A glutamate, flanked on its helix by an isoleucine and a phenylalanine, sits within a lysine-rich site on an archaeal YhbY family RNA-binding protein. The binder is a nanobody. All structures and binding effects here are computed predictions, not experimental findings.

Target: MDKIKLKQHAKNLQPVLRIGKNGINENVVIEVEKLLKKRYIIKIKVLNNCPIEDIKQIIEFVLTKTGSELVSKVGNTFTIYRRKAKAK

Starting nanobody: EVQLVESGGGLVQAGGSLRLSCAASGSISKYSVRRWYRQAPGKQRELVASIGFLGITNYVDSVKGRFTISRDNAENTLYLQMNSLKPEDTAVYYCWDDDLLAPGDDYWGQGTQVTVSS

Predicted starting complex, target first:
């Protein structure tokens, strides 16, 4: 996937997951996995009530646990990508 | 600008061990996520292991308990300790680095061959 096309696509996405007062945990990983199985690219919003002040820690957790790649980070949102492995 | 160079690959008998290293030719961001990928002949490149800047790790199921990813921030070096090697581990292994402050500007190594004989 072309990085320029991925970044352009991310600009038009709406967040499909919000991380709020419960922060990051295994439930976040489960939800991200479900979404990435349906969509190769998703946008995530970190809400103001999230106890984790540094969004980089949230991004690190998500990327490391799901094997996804960071496409963009804008304010309190970030967009991740994971190429779906072809069967066979 | 960063260049990644893998080393430590080679030929080893099943059950053996190898330690892969990935040296960086420049400064690695303190906010980097680093990974090992591998590609066996005729297969797509697959994720093997990841390590974040806070030390969080993750592994593909087929290597859990056998492989250990680690990083030495002082030497800007990434490691993969591979124990109990199987012929199925035969592949070219690539290191990867992504700076979270510069999304989409990831770096790849050239790869190192690991061959596990039965």
């Amino acid at each position: 996937m072309d990085k320029i096309k991925l970044k352009q696509h991310a600009k038009n996405l709406q967040p499909v997951l919000r991380i709020g007062k419960n922060g990051i945990n295994e439930n976040v990983v489960i939800e991200v996995e479900k979404l990435l199985k349906k969509r190769y690219i998703i946008k995530i919003k970190v809400l103001n009530n999230c106890p984790i002040e540094d969004i980089k820690q949230i991004i690190e957790f998500v990327l490391t646990k799901t094997g996804s790649e960071l496409v963009s980070k804008v304010g309190n949102t970030f967009t991740i990508y994971r190429r779906k492995a072809k069967a066979k | 600008e960063v260049q990644l160079v893998e080393s430590g690959g080679g030929l080893v008998q099943a059950g053996g061990s190898l330690r892969l290293s990935c040296a960086a030719s420049g400064s690695i961001s303190k906010y980097s996520v680093r990974r090992w990928y591998r590609q066996a002949p005729g297969k797509q490149r697959e994720l093997v292991a990841s390590i974040g800047f806070l030390g969080i790790t993750n592994y593909v199921d087929s290597v859990k308990g056998r492989f250990t990813i680690s990083r030495d921030n002082a030497e800007n070096t990434l490691y993969l300790q591979m124990n109990s090697l199987k012929p199925e581990d035969t592949a070219v292994y690539y290191c990867w680095d992504d700076d979270l402050l510069a999304p989409g500007d990831d770096y790849w190594g050239q790869g190192t061959q690991v061959t596990v004989s039965s």

Numbering is sequential along each chain. Substitutions are always in the nanobody, and each design is compared with its parent, the best design so far.

## Design 1: V33A

Val33 in CDR1 rests against target Glu60. Is V33A predicted to hurt binding? Yes, binding suffers in the model. No reliable pose emerges; alanine may be too short to fill the space.

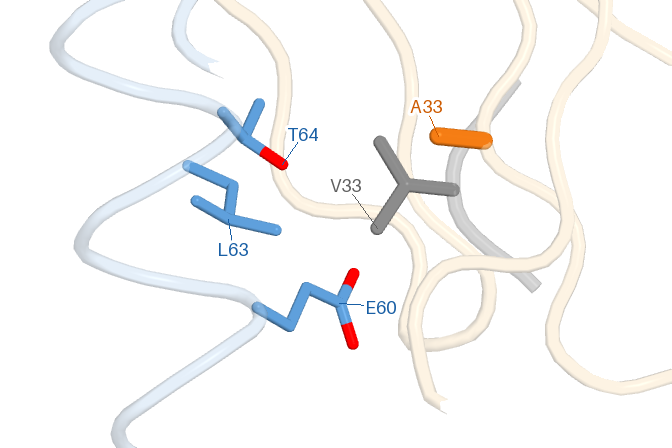
V33A near target Glu60, Leu63 and Thr64, with the old side chain gray, the new one orange and target residues blue. Throughout, dashed lines are the polar contacts of just the one model drawn; the description keeps to bonds found in a majority of the models.

## Design 2: Y31F

Tyr31 in CDR1 lies against target Lys56. Would Y31F bind better or worse in the model? Worse, with an uncertain pose. The hydroxyl seems to matter, though the contacts do not show why.

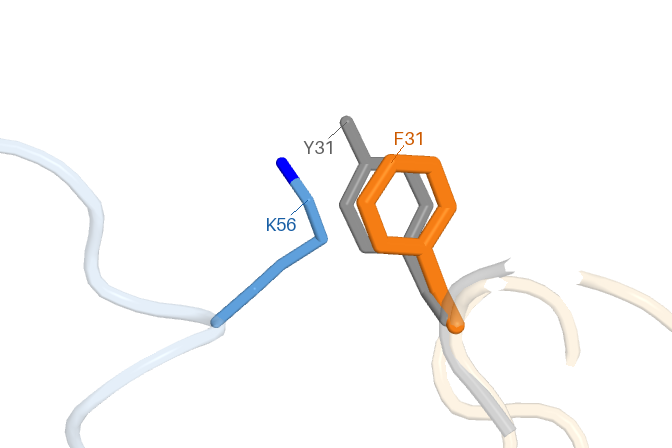
Y31F beside target Lys56.

## Design 3: R35Q

Arg35 in CDR1 hydrogen-bonds to the backbone of target Leu63, Gly67 and Ser68. Does R35Q make a weaker predicted binder? Yes, much weaker, with no dependable pose. Shorter, neutral glutamine probably cannot reproduce this network at the helix end.

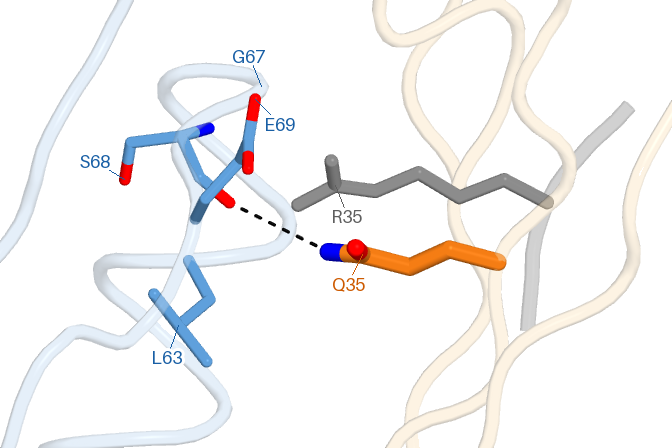
R35Q near target Leu63, Gly67, Ser68 and Glu69.

## Design 4: Y31Q and G52K

Tyr31 contacts target Lys56, while Gly52 in CDR2 grazes target Glu60 and Thr64. Should we expect Y31Q with G52K to boost binding? No, expect a steep decline. The pose is unresolved, and either the lost ring or crowding by lysine could be responsible.

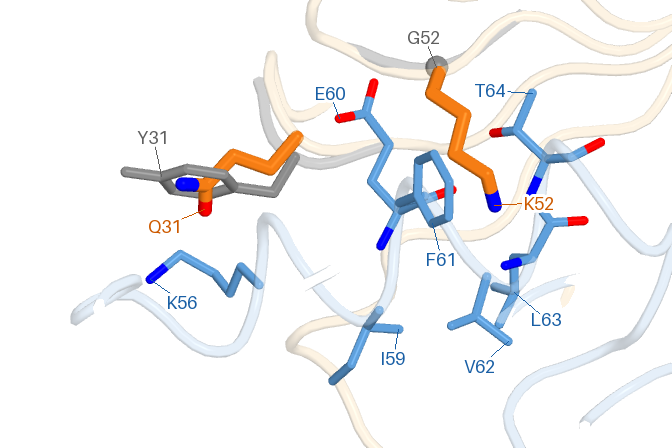
Y31Q and G52K overlaid on the parent's pose, near target Lys56, Glu60 and Thr64.

## Design 5: I56K

Ile56 in CDR2 sits on target Phe61 and Thr64. Does I56K hurt predicted binding? Yes, badly, and the pose is uncertain. A charge probably suits this largely nonpolar patch poorly, especially with target Lys65 nearby.

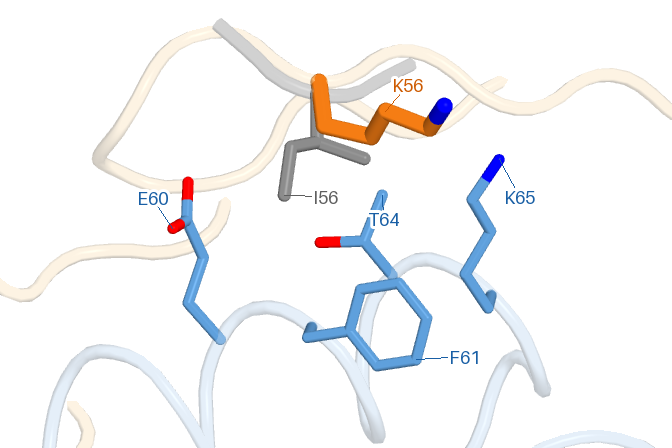
I56K overlaid on the parent's pose, near target Phe61, Thr64 and Lys65.

## Design 6: Y31L

Would Y31L, replacing the ring against target Lys56, bind better or worse in the model? Worse, without a trustworthy pose. As with phenylalanine, a purely hydrophobic side chain seems an inadequate stand-in for tyrosine.

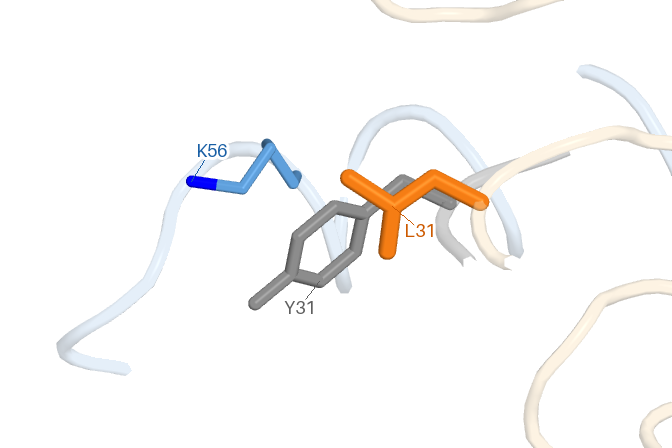
Y31L beside target Lys56.

## Design 7: R35Y

R35Y replaces the arginine bonded to the backbone of target Leu63, Gly67 and Ser68. Is the predicted binding weaker? Yes, far weaker, with no reliable pose. Like glutamine, tyrosine lacks the charged guanidinium group that this site appears to need.

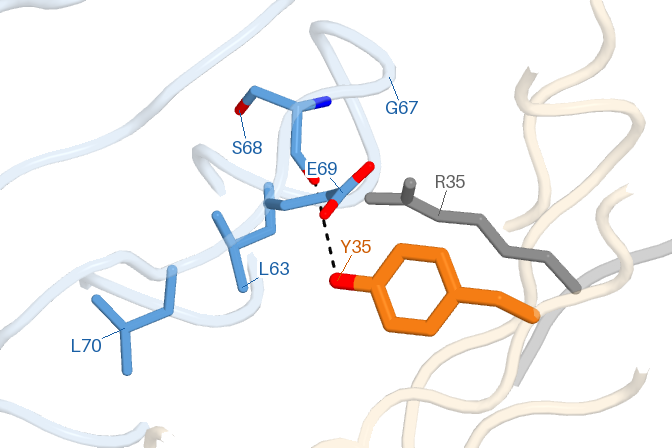
R35Y near target Leu63, Gly67 and Ser68.

## Design 8: I51Y

Ile51 in CDR2 only brushes target Thr64. Should we expect a boost from I51Y? No, expect essentially no change, so the parent stays. Tyr51 makes no lasting target contact, and Val33 loses its contact with target Glu60. Position 51 seems peripheral.

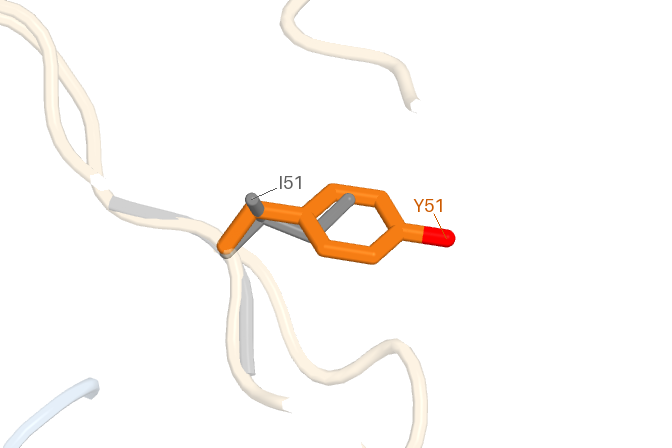
I51Y, with no target residue close enough to draw.

## Design 9: F53I

Phe53 in CDR2 presses on target Lys56 and Glu60, and its backbone hydrogen-bonds to that glutamate. Does F53I harm modelled binding? Yes, severely, leaving the pose in doubt. A flat ring may cover those long side chains better than branched isoleucine.

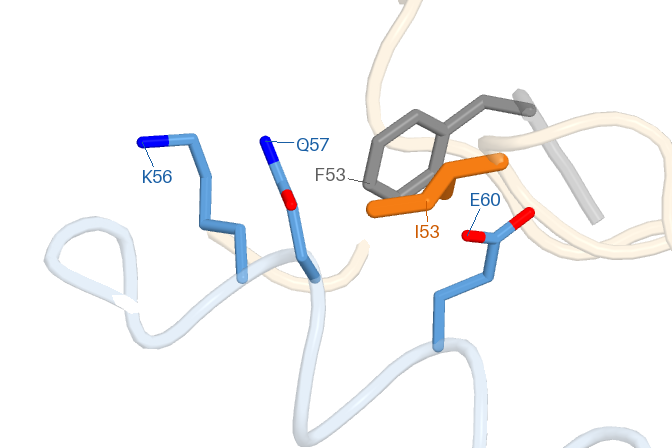
F53I overlaid on the parent's pose, near target Lys56, Gln57 and Glu60.

## Design 10: F53I and L100S

Phe53 covers target Lys56 and Glu60, and Leu100 in CDR3 nestles against target Ile59, Glu60 and Leu70. Would F53I with L100S bind better or worse? Far worse, the model predicts, with no settled pose. F53I is very costly alone, so the serine's share is unknown.

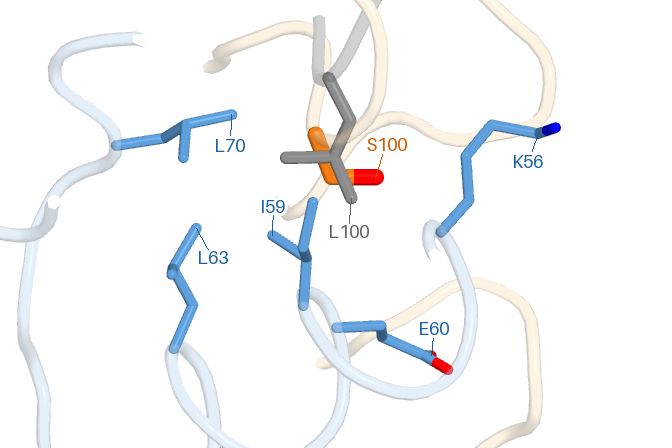
L100S overlaid on the parent's pose, near target Ile59, Glu60 and Leu70.

## Design 11: Y31H and P103L

Tyr31 meets target Lys56. Pro103 in CDR3 touches target Leu70 and Ser72, and its backbone bonds to target Lys7. Do Y31H and P103L weaken predicted binding? Yes, greatly, and the pose is unreliable. Losing tyrosine, losing proline's rigidity, or both could explain it.

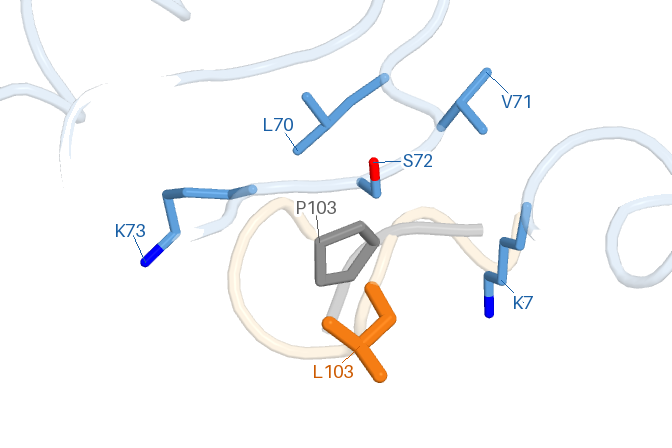
P103L near target Lys7, Leu70 and Ser72.

## Design 12: S50K

Ser50 in CDR2 tucks against target Thr64. Should we expect S50K to improve binding? No, expect a sharp decline. No convincing pose emerges, probably because lysine is too large for this close approach.

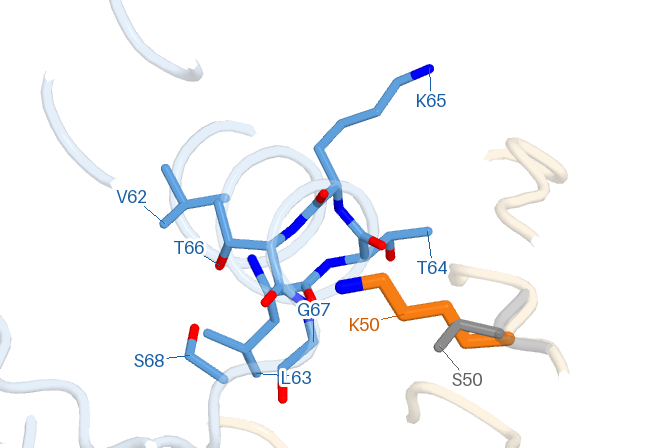
S50K overlaid on the parent's pose, near target Leu63, Thr64 and Lys65.

## Design 13: I56L

I56L reshapes the side chain on target Phe61 and Thr64. Does it hurt predicted binding? No, it helps, and this design becomes the parent. Leu56 keeps both contacts and reaches target Lys65, while binder Asn58 gains a hydrogen bond to the backbone of target Thr64. Leucine's branching apparently fits better while keeping the patch nonpolar.

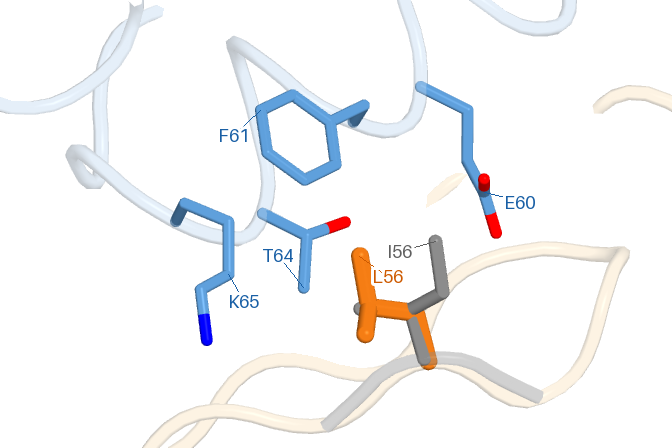
I56L near target Phe61, Thr64 and Lys65.

## Design 14: V33I and L100G

Val33 touches target Glu60, and Leu100 lies against target Ile59 and Leu70. Would V33I with L100G bind better or worse in the model? Far worse, with an uncertain pose. This pair alone cannot tell us which substitution is responsible.

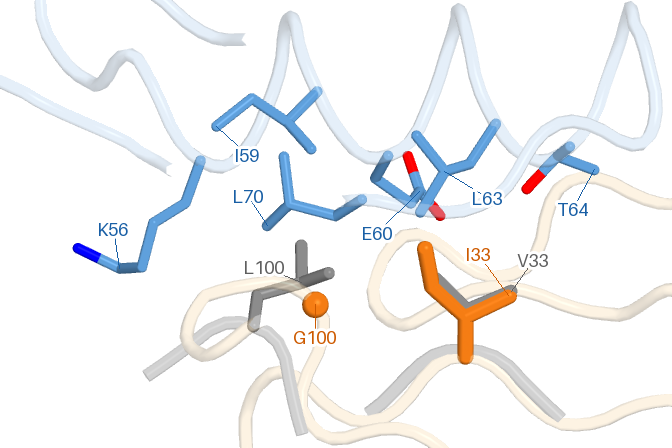
V33I and L100G overlaid on the parent's pose, near target Ile59, Glu60 and Leu70.

## Design 15: L100G

L100G removes the side chain touching target Ile59, Glu60 and Leu70. Does it alone make a weaker predicted binder? Yes, much weaker, with no dependable pose. In this parent, glycine probably leaves a hydrophobic gap or loosens the loop, enough to account for design 14.

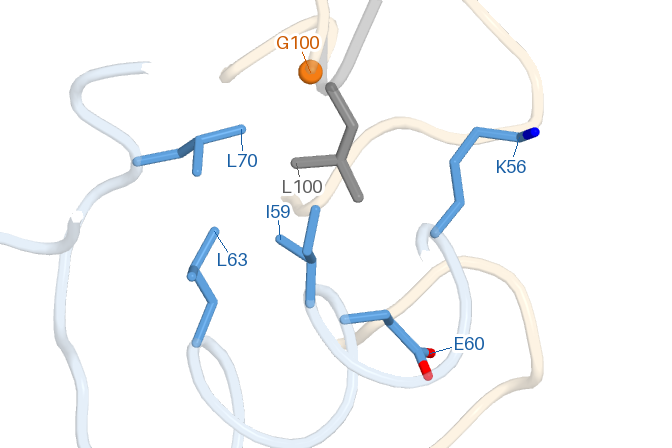
L100G overlaid on the parent's pose, near target Ile59, Glu60 and Leu70.

## Design 16: V33I

Should we expect a boost from V33I alone, enlarging the side chain against target Glu60? Yes, a boost is predicted, and V33I joins I56L in the parent. Ile33 still contacts that glutamate. With alanine worse and isoleucine better, fuller packing is a plausible reason.

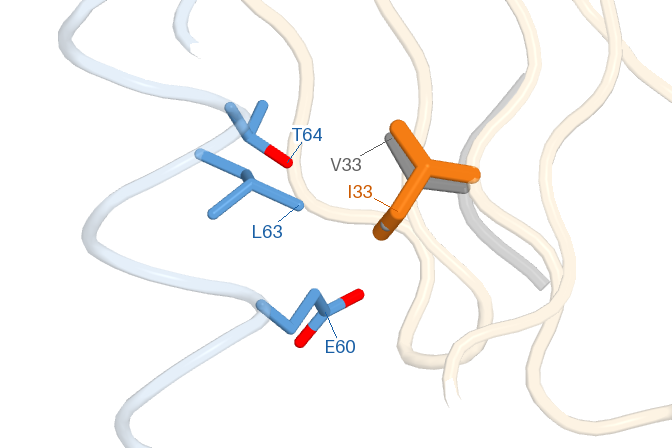
V33I near target Glu60, Leu63 and Thr64.

## Design 17: L56G and D106L

Leu56 covers target Phe61, Thr64 and Lys65. Asp106 in CDR3 forms a salt bridge with target Lys3 but lies near like-charged target Glu69. Do L56G and D106L hurt predicted binding? Yes, heavily. Gly56 merely skims target Glu60 and Thr64, and binder Asn58 loses its bond to that threonine. Leu106 touches target Lys3 and Glu69 but cannot form a salt bridge. Either substitution could be costly.

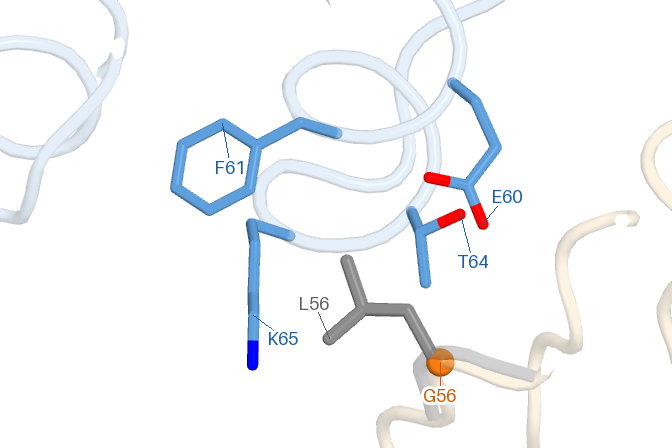
L56G near target Phe61, Thr64 and Lys65.

## Design 18: G55Y and L100G

Gly55 in CDR2 hardly reaches target Glu60, while Leu100 contacts target Ile59 and Leu70. Would G55Y with L100G bind better or worse in the model? Better, and both are carried forward.

The backbones of binder Tyr55 and Leu56 now hydrogen-bond to target Glu60, and Ile33 gains contact with target Leu63. Gly100 only grazes the target. Binder Asn58 loses its bond to target Thr64, Pro103 lets go of target Lys7 and Ser72, and Asp98 comes near like-charged target Glu69.

This design differs from design 14 only by G55Y, so tyrosine accounts for the recovery, perhaps by settling the CDR2 backbone around Glu60. Whether Gly100 helps here is untested.

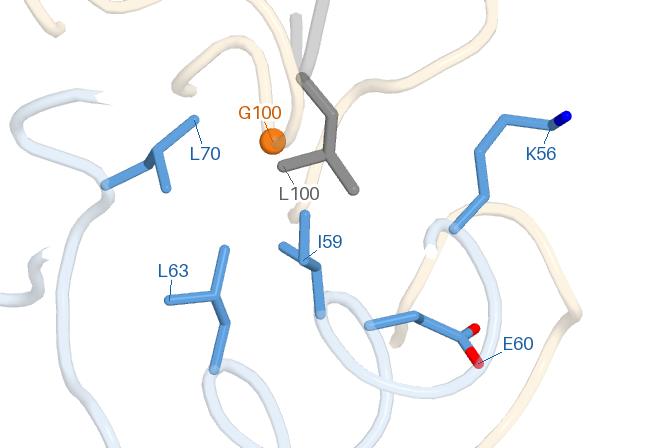
L100G near target Ile59, Leu63 and Leu70.

## Design 19: L54Y and G104L

Leu54 in CDR2 leans on target Gln57 and Glu60, with a backbone bond to the latter. The backbone of Gly104 in CDR3 bonds to target Lys3. Do L54Y and G104L weaken predicted binding? Yes, greatly, so the parent stays.

Leu104 keeps its bond, adds a backbone bond to target Leu70, and packs against target Lys3, Leu6, Lys7, Val71 and Tyr81. Tyr54 keeps its bond but loses its packing, and binder Tyr55 and Leu56 lose their bonds to target Glu60. The disturbed CDR2 may outweigh the new contacts, though neither substitution is tested alone.

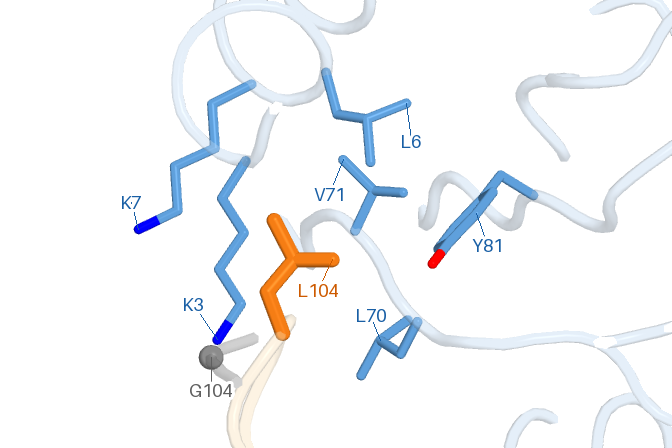
G104L near target Lys3, Leu6, Lys7, Leu70, Val71 and Tyr81.

## What the target wants

The best design overall is design 18, carrying V33I, G55Y, I56L and L100G. It is predicted to bind far better than the starting nanobody, with a confidently modelled interface.

Final nanobody: EVQLVESGGGLVQAGGSLRLSCAASGSISKYSIRRWYRQAPGKQRELVASIGFLYLTNYVDSVKGRFTISRDNAENTLYLQMNSLKPEDTAVYYCWDDDGLAPGDDYWGQGTQVTVSS

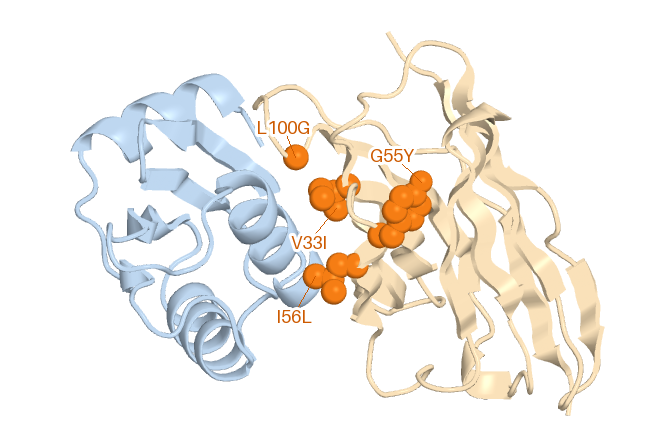
The final complex, with the target pale blue, the binder pale orange and side chains that differ from the start as orange spheres.

The predictions favor a binder whose backbone at positions 53 to 56 hydrogen-bonds to target Glu60, with an aromatic ring at 53 and tyrosine at 55. They favor Arg35 for the backbone of target Leu63, Gly67 and Ser68, and Tyr31 against target Lys56. Well-fitted hydrophobic side chains complete the grip: isoleucine at 33 against target Leu63, and leucine at 56 across target Phe61, Thr64 and Lys65.

They argue against lysine at binder positions 50 and 56, shrinking position 33, and replacing Tyr31, Arg35 or Phe53. Removing Leu100 is tolerated only alongside Tyr55 in these designs, and extra CDR3 contacts are no guarantee of better predicted binding when the hold on target Glu60 loosens.